Interviewer: The target is peptidyl-prolyl cis-trans isomerase FKBP1A.

Target sequence: MGVQVETISPGDGRTFPKRGQTCVVHYTGMLEDGKKFDSSRDRNKPFKFTLGKQEVIRGWEEGVAQMSVGQRAKLIISSDYAYGATGHPGIIPPHATLVFDVELLKLE

Starting minibinder: GVEEAIERALRRYRRMSPREKIDLTGEIFEGMLRQSKPPEEMSPAELRALEAGLAVVEEYEREQQ

Backbone model:
């Protein structure tokens, strides 16, 4: 299983990102034990990426594509869809499963 | 090399205001989200930048403890 999407708050249930659209999100990235390693909310600045361009880790490409506008969800991402066997030493362990709390704010 | 890149990045980081530190670490983490290339596929310059960025994030996290 590469990415599992667990809804925290529902979105509109009808407006889903299409390839080529820019997703505007807030996120908090955590290790599986809940330890936070990053958050756009702490910076008070949403993150943007264009879907279908492989601009972000695979778990985000596939996970956010399943979200509708307004939805907040946990993306539970296996290491194969994130940073793999290498990880980022000191921050992301090898073989780490990551949890992202992602809110899809809008599409542009 | 890598050690010089790390020293340079840490020296610059240490002079930053708290807000600038938050913004810099955020840019580093956003770059990590945008990069899924394994280290063995990175150029020497990419590896230097990655290692310098990780060193900055590690220092930031130590300051938060």

Designer: Every structure and outcome here is a model's prediction, with no binding measured.

Interviewer: The first trial changes the binder by Arg34→His. What happens?

Designer: Predicted affinity decreases, so the starting design remains the current lead. From a binder loop, Arg34 rests against the target's Phe47, hydrogen bonds to its Lys48 backbone and forms a salt bridge with its Glu55. Histidine, shorter and mostly neutral, probably cannot do all that, though the model gives no reliable placement for this variant.

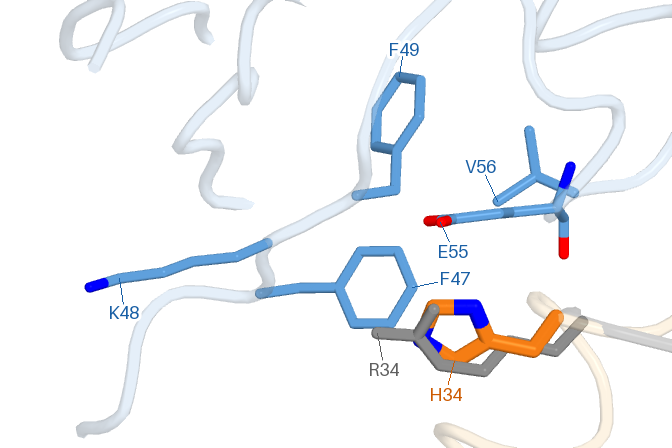
Arg34→His, with the old side chain gray, the new one orange, and target residues including Phe47, Lys48 and Glu55 blue. Dashes in these pictures mark polar contacts in a single prediction; the discussion ignores those that don't recur across predictions.

Interviewer: What about Glu61→Leu, in helix 3?

Designer: It comes out ahead in the prediction and becomes the current lead. Glutamate only grazes the target's Phe37, Gly90 and Ile91, whereas leucine settles against Phe37 and Ile91, a greasy surface that plausibly prefers a nonpolar partner. The binder's Leu54 and Glu58 also gain contacts with target Ile91 and Gly90, respectively.

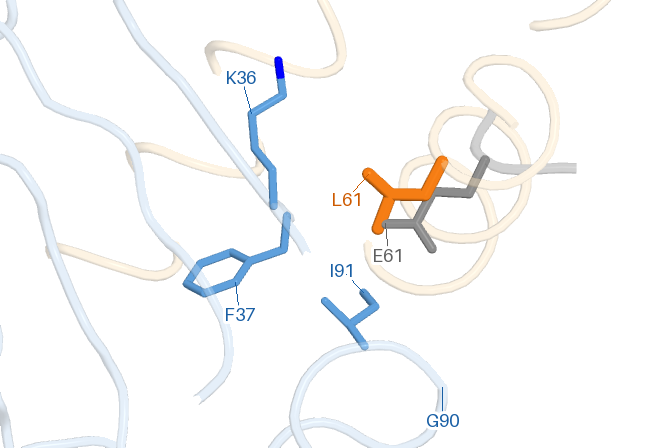
Glu61→Leu beside the target's Phe37, Gly90 and Ile91.

Interviewer: And Arg19→Asp, in helix 2?

Designer: Predicted affinity is about the same, and the change is not kept. Arginine's hydrogen bond to the backbone of target Arg43 disappears, and aspartate finds no lasting contact. That bond apparently contributes little.

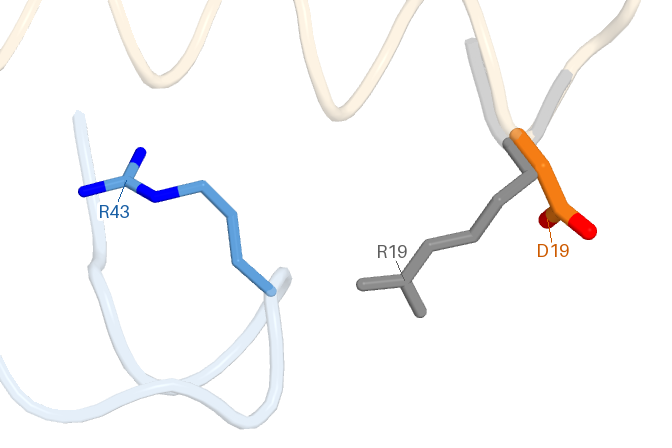
Arg19→Asp with the target's Arg43.

Interviewer: How does Met32→Ile fare, in the same helix?

Designer: It is predicted to diminish binding, so methionine stays. Both residues touch the target's His88 and hydrogen bond through their backbone to its Tyr83, but isoleucine leans on Tyr83 in place of target Ile91. A flexible, unbranched side chain may fit this spot better.

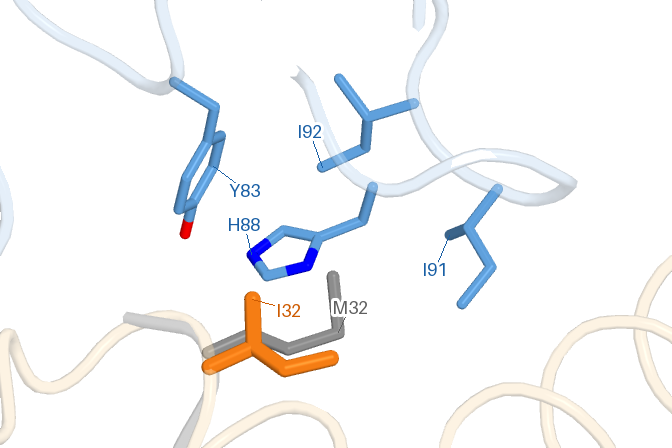
Met32→Ile among the target's Tyr83, His88 and Ile91.

Interviewer: What does Leu54→Met do in helix 3?

Designer: It comes out roughly level in the prediction, and the current lead keeps leucine. Either side chain lies against the target's His88 and Ile91, which suggests that these similarly sized nonpolar residues do the same job.

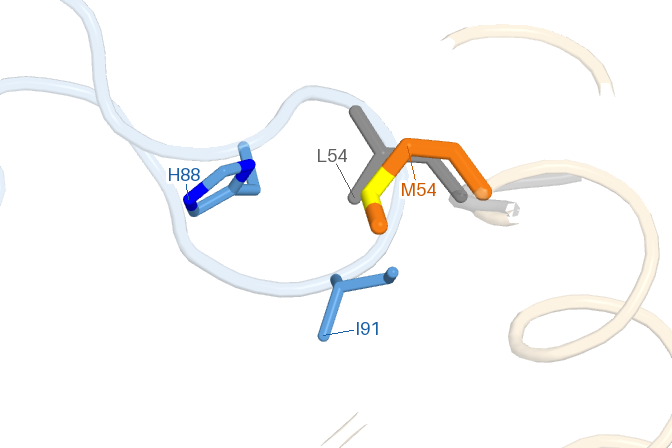
Leu54→Met next to the target's His88 and Ile91.

Interviewer: What happens with Gly26→Glu, in helix 2?

Designer: The design is far less likely to bind, by the model, so glycine stays. Gly26 just brushes the target's Arg43. An acid might seem a good partner for arginine, but there may be too little room for it. That is tentative, because the variant cannot be placed on the target with confidence.

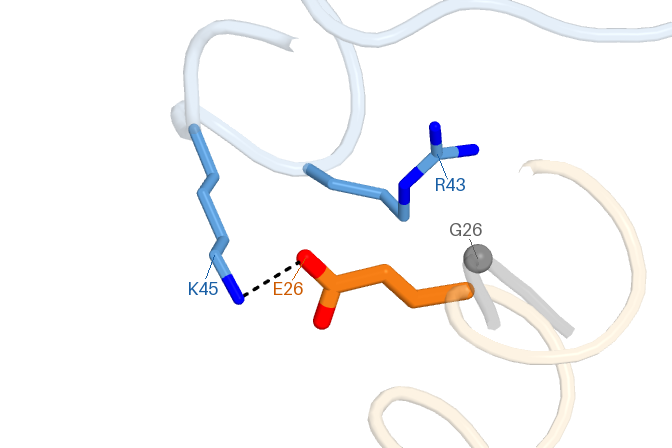
Gly26→Glu with the target's Arg43 and Lys45.

Interviewer: And Phe29→Ile, a turn further along?

Designer: Predicted affinity decreases sharply, and the change is dropped. The binder's Phe29 sits against the target's Phe37 and Asp38. The isoleucine complex is too uncertain to read contacts from, but a shorter, branched side chain presumably cannot fill the space of the flat ring.

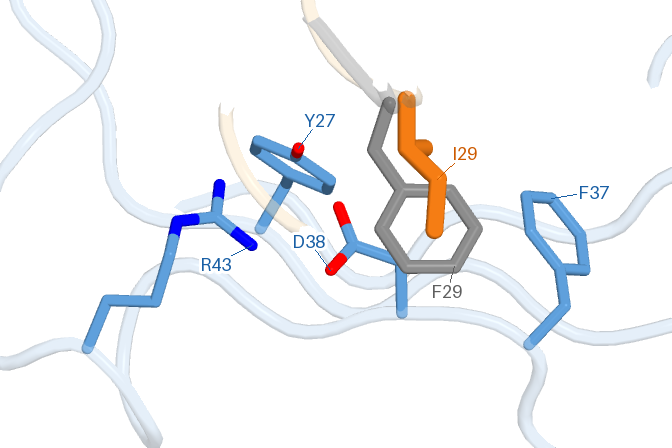
Phe29→Ile with the target's Tyr27, Phe37, Asp38 and Arg43.

Interviewer: How about Leu50→Tyr, in helix 3?

Designer: Predicted affinity increases greatly, making this the current lead. Leucine scarcely reaches the target's His88, while tyrosine both lies against it and hydrogen bonds to it. A long aromatic side chain with a polar tip seems well matched to that histidine. Nearby, binder Leu54 shifts from target Ile91 to Pro89, and binder Glu58 picks up Ile91.

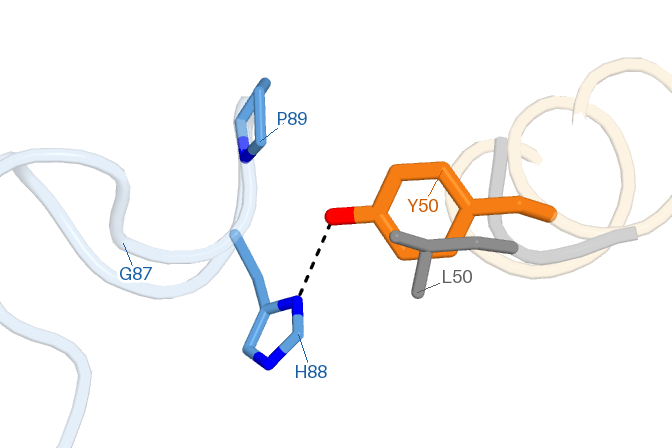
Leu50→Tyr beside the target's Gly87, His88 and Pro89.

Interviewer: What does Tyr50→Gln do at that position?

Designer: It comes out behind in the prediction, so tyrosine stays. Glutamine can form hydrogen bonds, yet holds no steady contact here, suggesting that polarity alone is not enough. Binder Leu54 returns from target Pro89 to Ile91, and the binder's Met32 and Glu58 lose touch with Ile91.

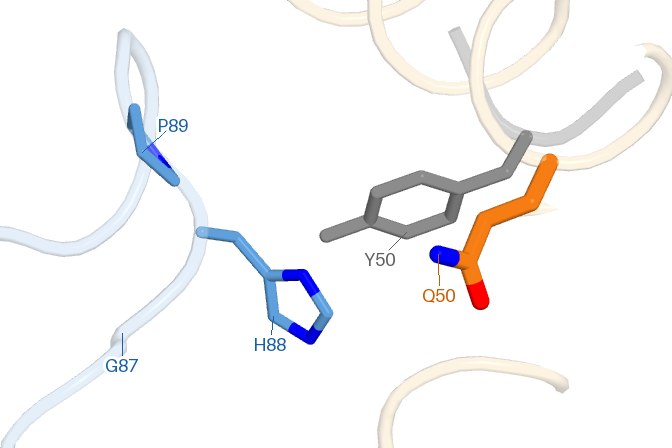
Tyr50→Gln with the target's Gly87, His88 and Pro89.

Interviewer: And Ile22→Leu, in helix 2?

Designer: It is predicted to boost binding and joins the current lead. The contacts do not explain why: isoleucine rests on the target's Arg43, leucine only skims its Asp42 and Arg43, and binder Met32 loses target Ile91. Leucine generally suits a helix better, which may contribute.

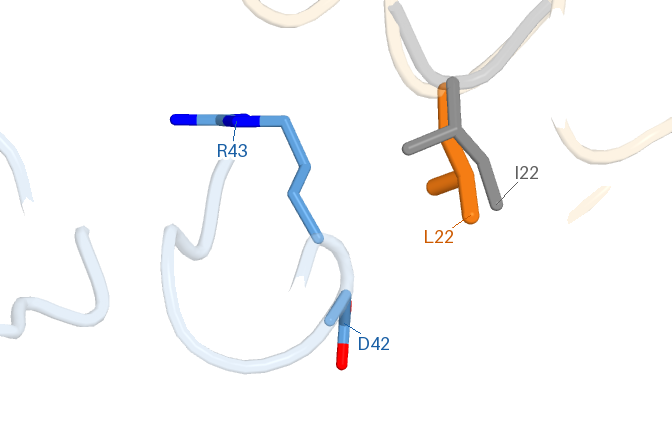
Ile22→Leu near the target's Asp42 and Arg43.

Interviewer: What about Leu22→Asp?

Designer: Predicted affinity decreases, and leucine is retained. Aspartate makes only glancing contact with target Arg43, and binder Arg19 loses its hydrogen bond to that residue's backbone. Since that bond seemed dispensable earlier, aspartate's poor helix propensity or repulsion from target Asp42 may matter more.

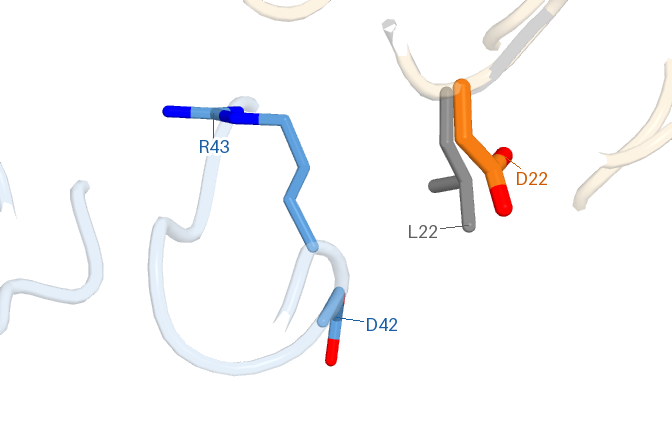
Leu22→Asp near the target's Asp42 and Arg43.

Interviewer: How does the trial of Phe29→Tyr turn out?

Designer: By the model, this design is less likely to bind, so phenylalanine stays. Tyrosine keeps the contacts with target Phe37 and Asp38 and adds a hydrogen bond to the Phe37 backbone. The binder's Leu22 and Met32 gain target Asp42 and Ile91, respectively, but its Glu58 loses Ile91 and its Leu61 loses Phe37. The hydroxyl may win its bond at the cost of helix 3's fit.

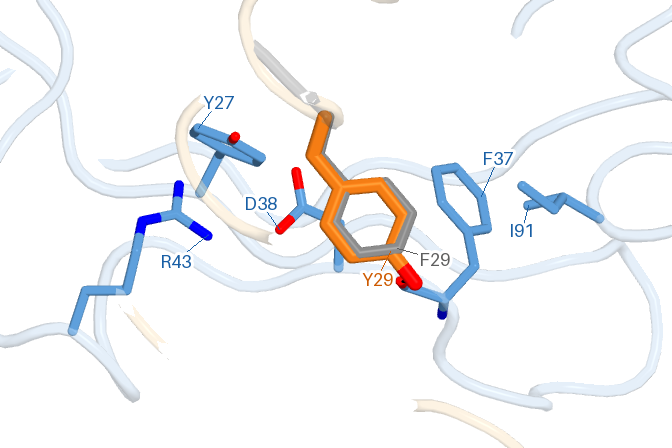
Phe29→Tyr among the target's Phe37, Asp38 and Ile91.

Interviewer: And Glu58→Arg, in helix 3?

Designer: Predicted affinity is essentially unchanged, and the current lead stands. Glutamate touches the target's Gly90 and Ile91. Arginine keeps Gly90 and hydrogen bonds to the backbone of target Pro89, while binder Leu54 loses that proline. Charge seems to matter little here.

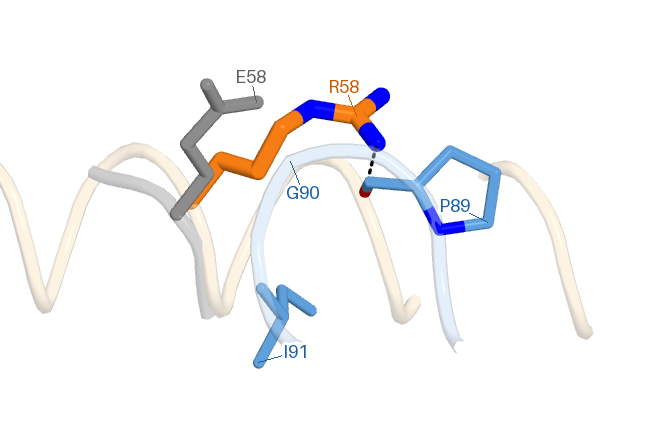
Glu58→Arg beside the target's Pro89, Gly90 and Ile91.

Interviewer: What happens with Leu33→Trp, at the end of helix 2?

Designer: It comes out behind in the prediction and is set aside. Leucine nestles among the target's Tyr27, Phe47, Ile57, Trp60 and Phe100, with its backbone hydrogen bonded to target Tyr83 and the Ile57 backbone. Tryptophan keeps the Tyr83 bond, hydrogen bonds to target Tyr27 and Asp38, and reaches the target's Phe37 and Ile92. But it gives up Phe47, Ile57, Trp60 and Phe100, probably because it is too bulky to sit where leucine does.

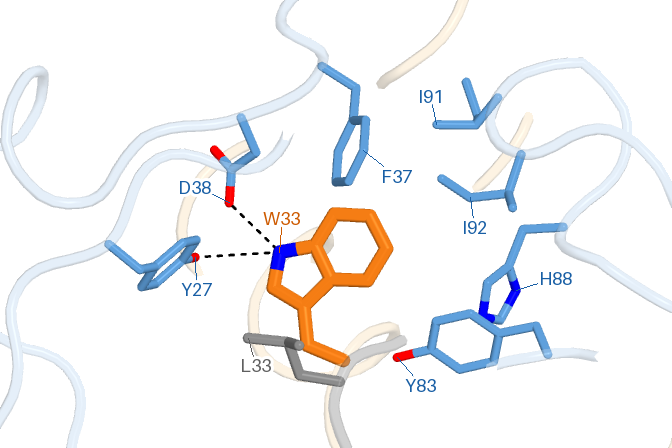
Leu33→Trp among the target's Tyr27, Phe37, Asp38, Tyr83 and Ile92.

Interviewer: How about Tyr50→His?

Designer: That change is predicted to diminish binding, so tyrosine stays. The new histidine hardly meets the target's His88, and the hydrogen bond is gone. Binder Leu54 again slips from target Pro89 to Ile91, which binder Glu58 loses. Together with leucine and glutamine, this suggests that the position rewards tyrosine's combination of reach, ring and hydroxyl.

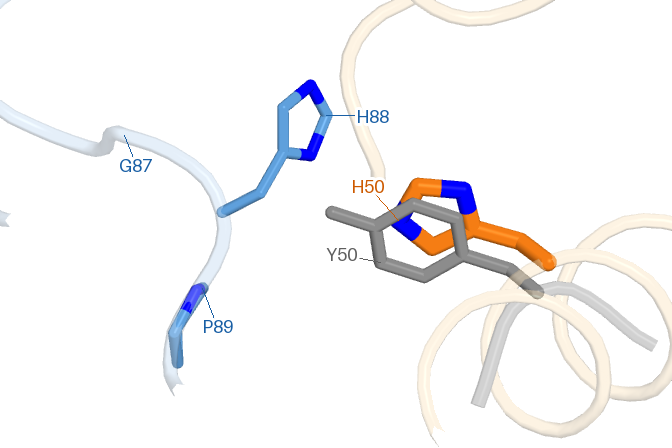
Tyr50→His with the target's Gly87, His88 and Pro89.

Interviewer: What does Glu30→Arg do in helix 2?

Designer: Predicted affinity decreases steeply, and glutamate is kept. Contact with target Phe47 survives, but the salt bridge to target Arg43 is lost, and the like charges probably repel. Hydrogen bonds also vanish between binder Arg19 and the Arg43 backbone, and between the binder's Leu33 backbone and target Tyr83.

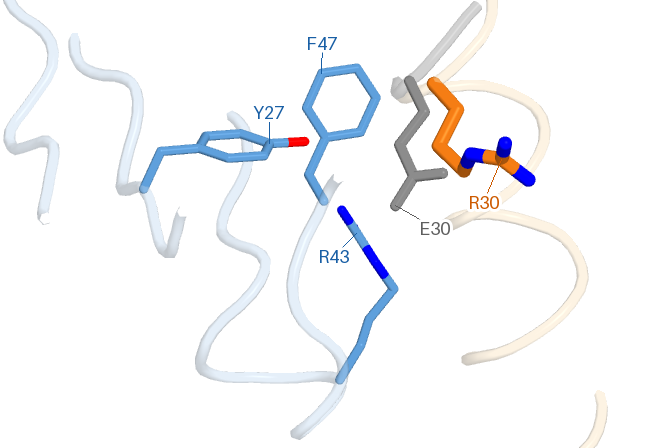
Glu30→Arg with the target's Tyr27, Arg43 and Phe47.

Interviewer: And Glu30→Pro?

Designer: It comes out far behind in the prediction and is dropped. Proline likewise touches target Phe47 without pairing with target Arg43. It may distort the helix too, but the loss common to both replacements points to the salt bridge.

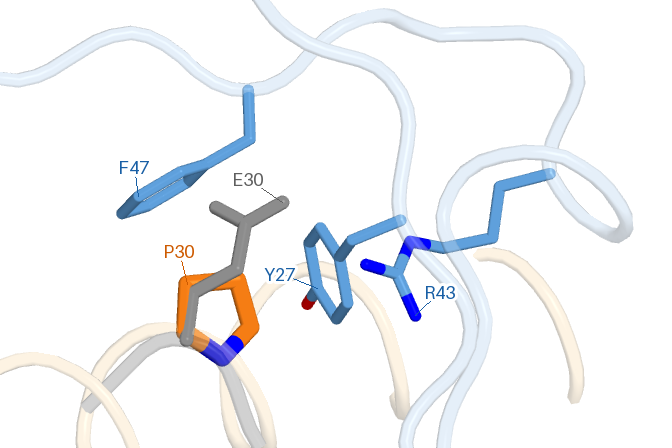
Glu30→Pro with the target's Tyr27, Arg43 and Phe47.

Interviewer: How does Gly26→Gln fare?

Designer: The model makes it much less likely to bind, so the current lead stands. Glutamine adds contact with the target's Arg43 and Lys45, but Arg43 loses its salt bridge to binder Glu30 and its backbone bond to binder Arg19. Since acidic and neutral replacements both fare badly, crowding is the likely cause.

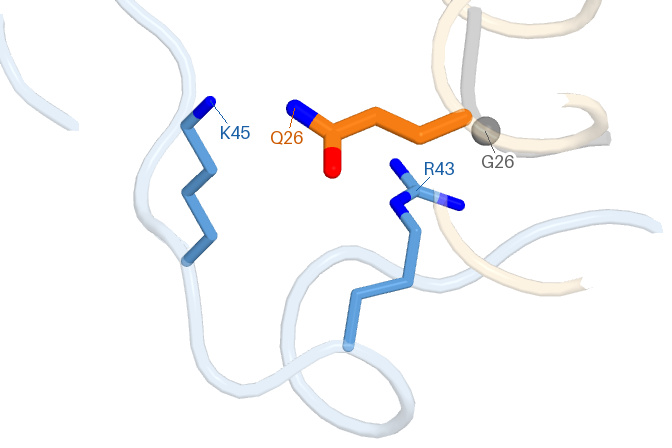
Gly26→Gln beside the target's Arg43 and Lys45.

Interviewer: Which design is best overall?

Designer: The one carrying Ile22→Leu/Leu50→Tyr/Glu61→Leu. It comes out far ahead of the start in the prediction, with a confidently modelled interface.

Its sequence is: GVEEAIERALRRYRRMSPREKLDLTGEIFEGMLRQSKPPEEMSPAELRAYEAGLAVVEEYLREQQ

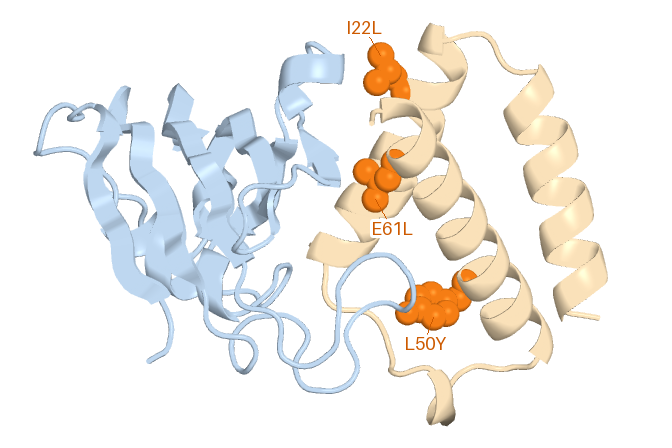
The whole final complex, with the target pale blue, the binder pale orange and the side chains of Ile22→Leu/Leu50→Tyr/Glu61→Leu as orange spheres.

Interviewer: So what does this target want from a binder?

Designer: The predictions favor a core built on binder helix 2 and the loop after it. Leu33 fills the target's aromatic pocket, Phe29 lays a plain ring against target Phe37 and Asp38, and a flexible Met32 meets target His88. Charged binder residues flank them, with Glu30 pairing with target Arg43 and Arg34 with target Glu55. Binder position 26 does best as glycine, and position 22 as leucine.

On binder helix 3, they favor tyrosine at 50 to engage target His88, and a nonpolar leucine at 61 to cover target Phe37 and Ile91. Binder positions 19, 54 and 58 tolerate the replacements tried.

They disfavor crowding at binder position 26, removing either salt bridge, shortening the side chain at 29 or 50, and putting aspartate at 22. They also disfavor enlarging binder Phe29 or Leu33, where new hydrogen bonds do not appear to repay the packing that is lost.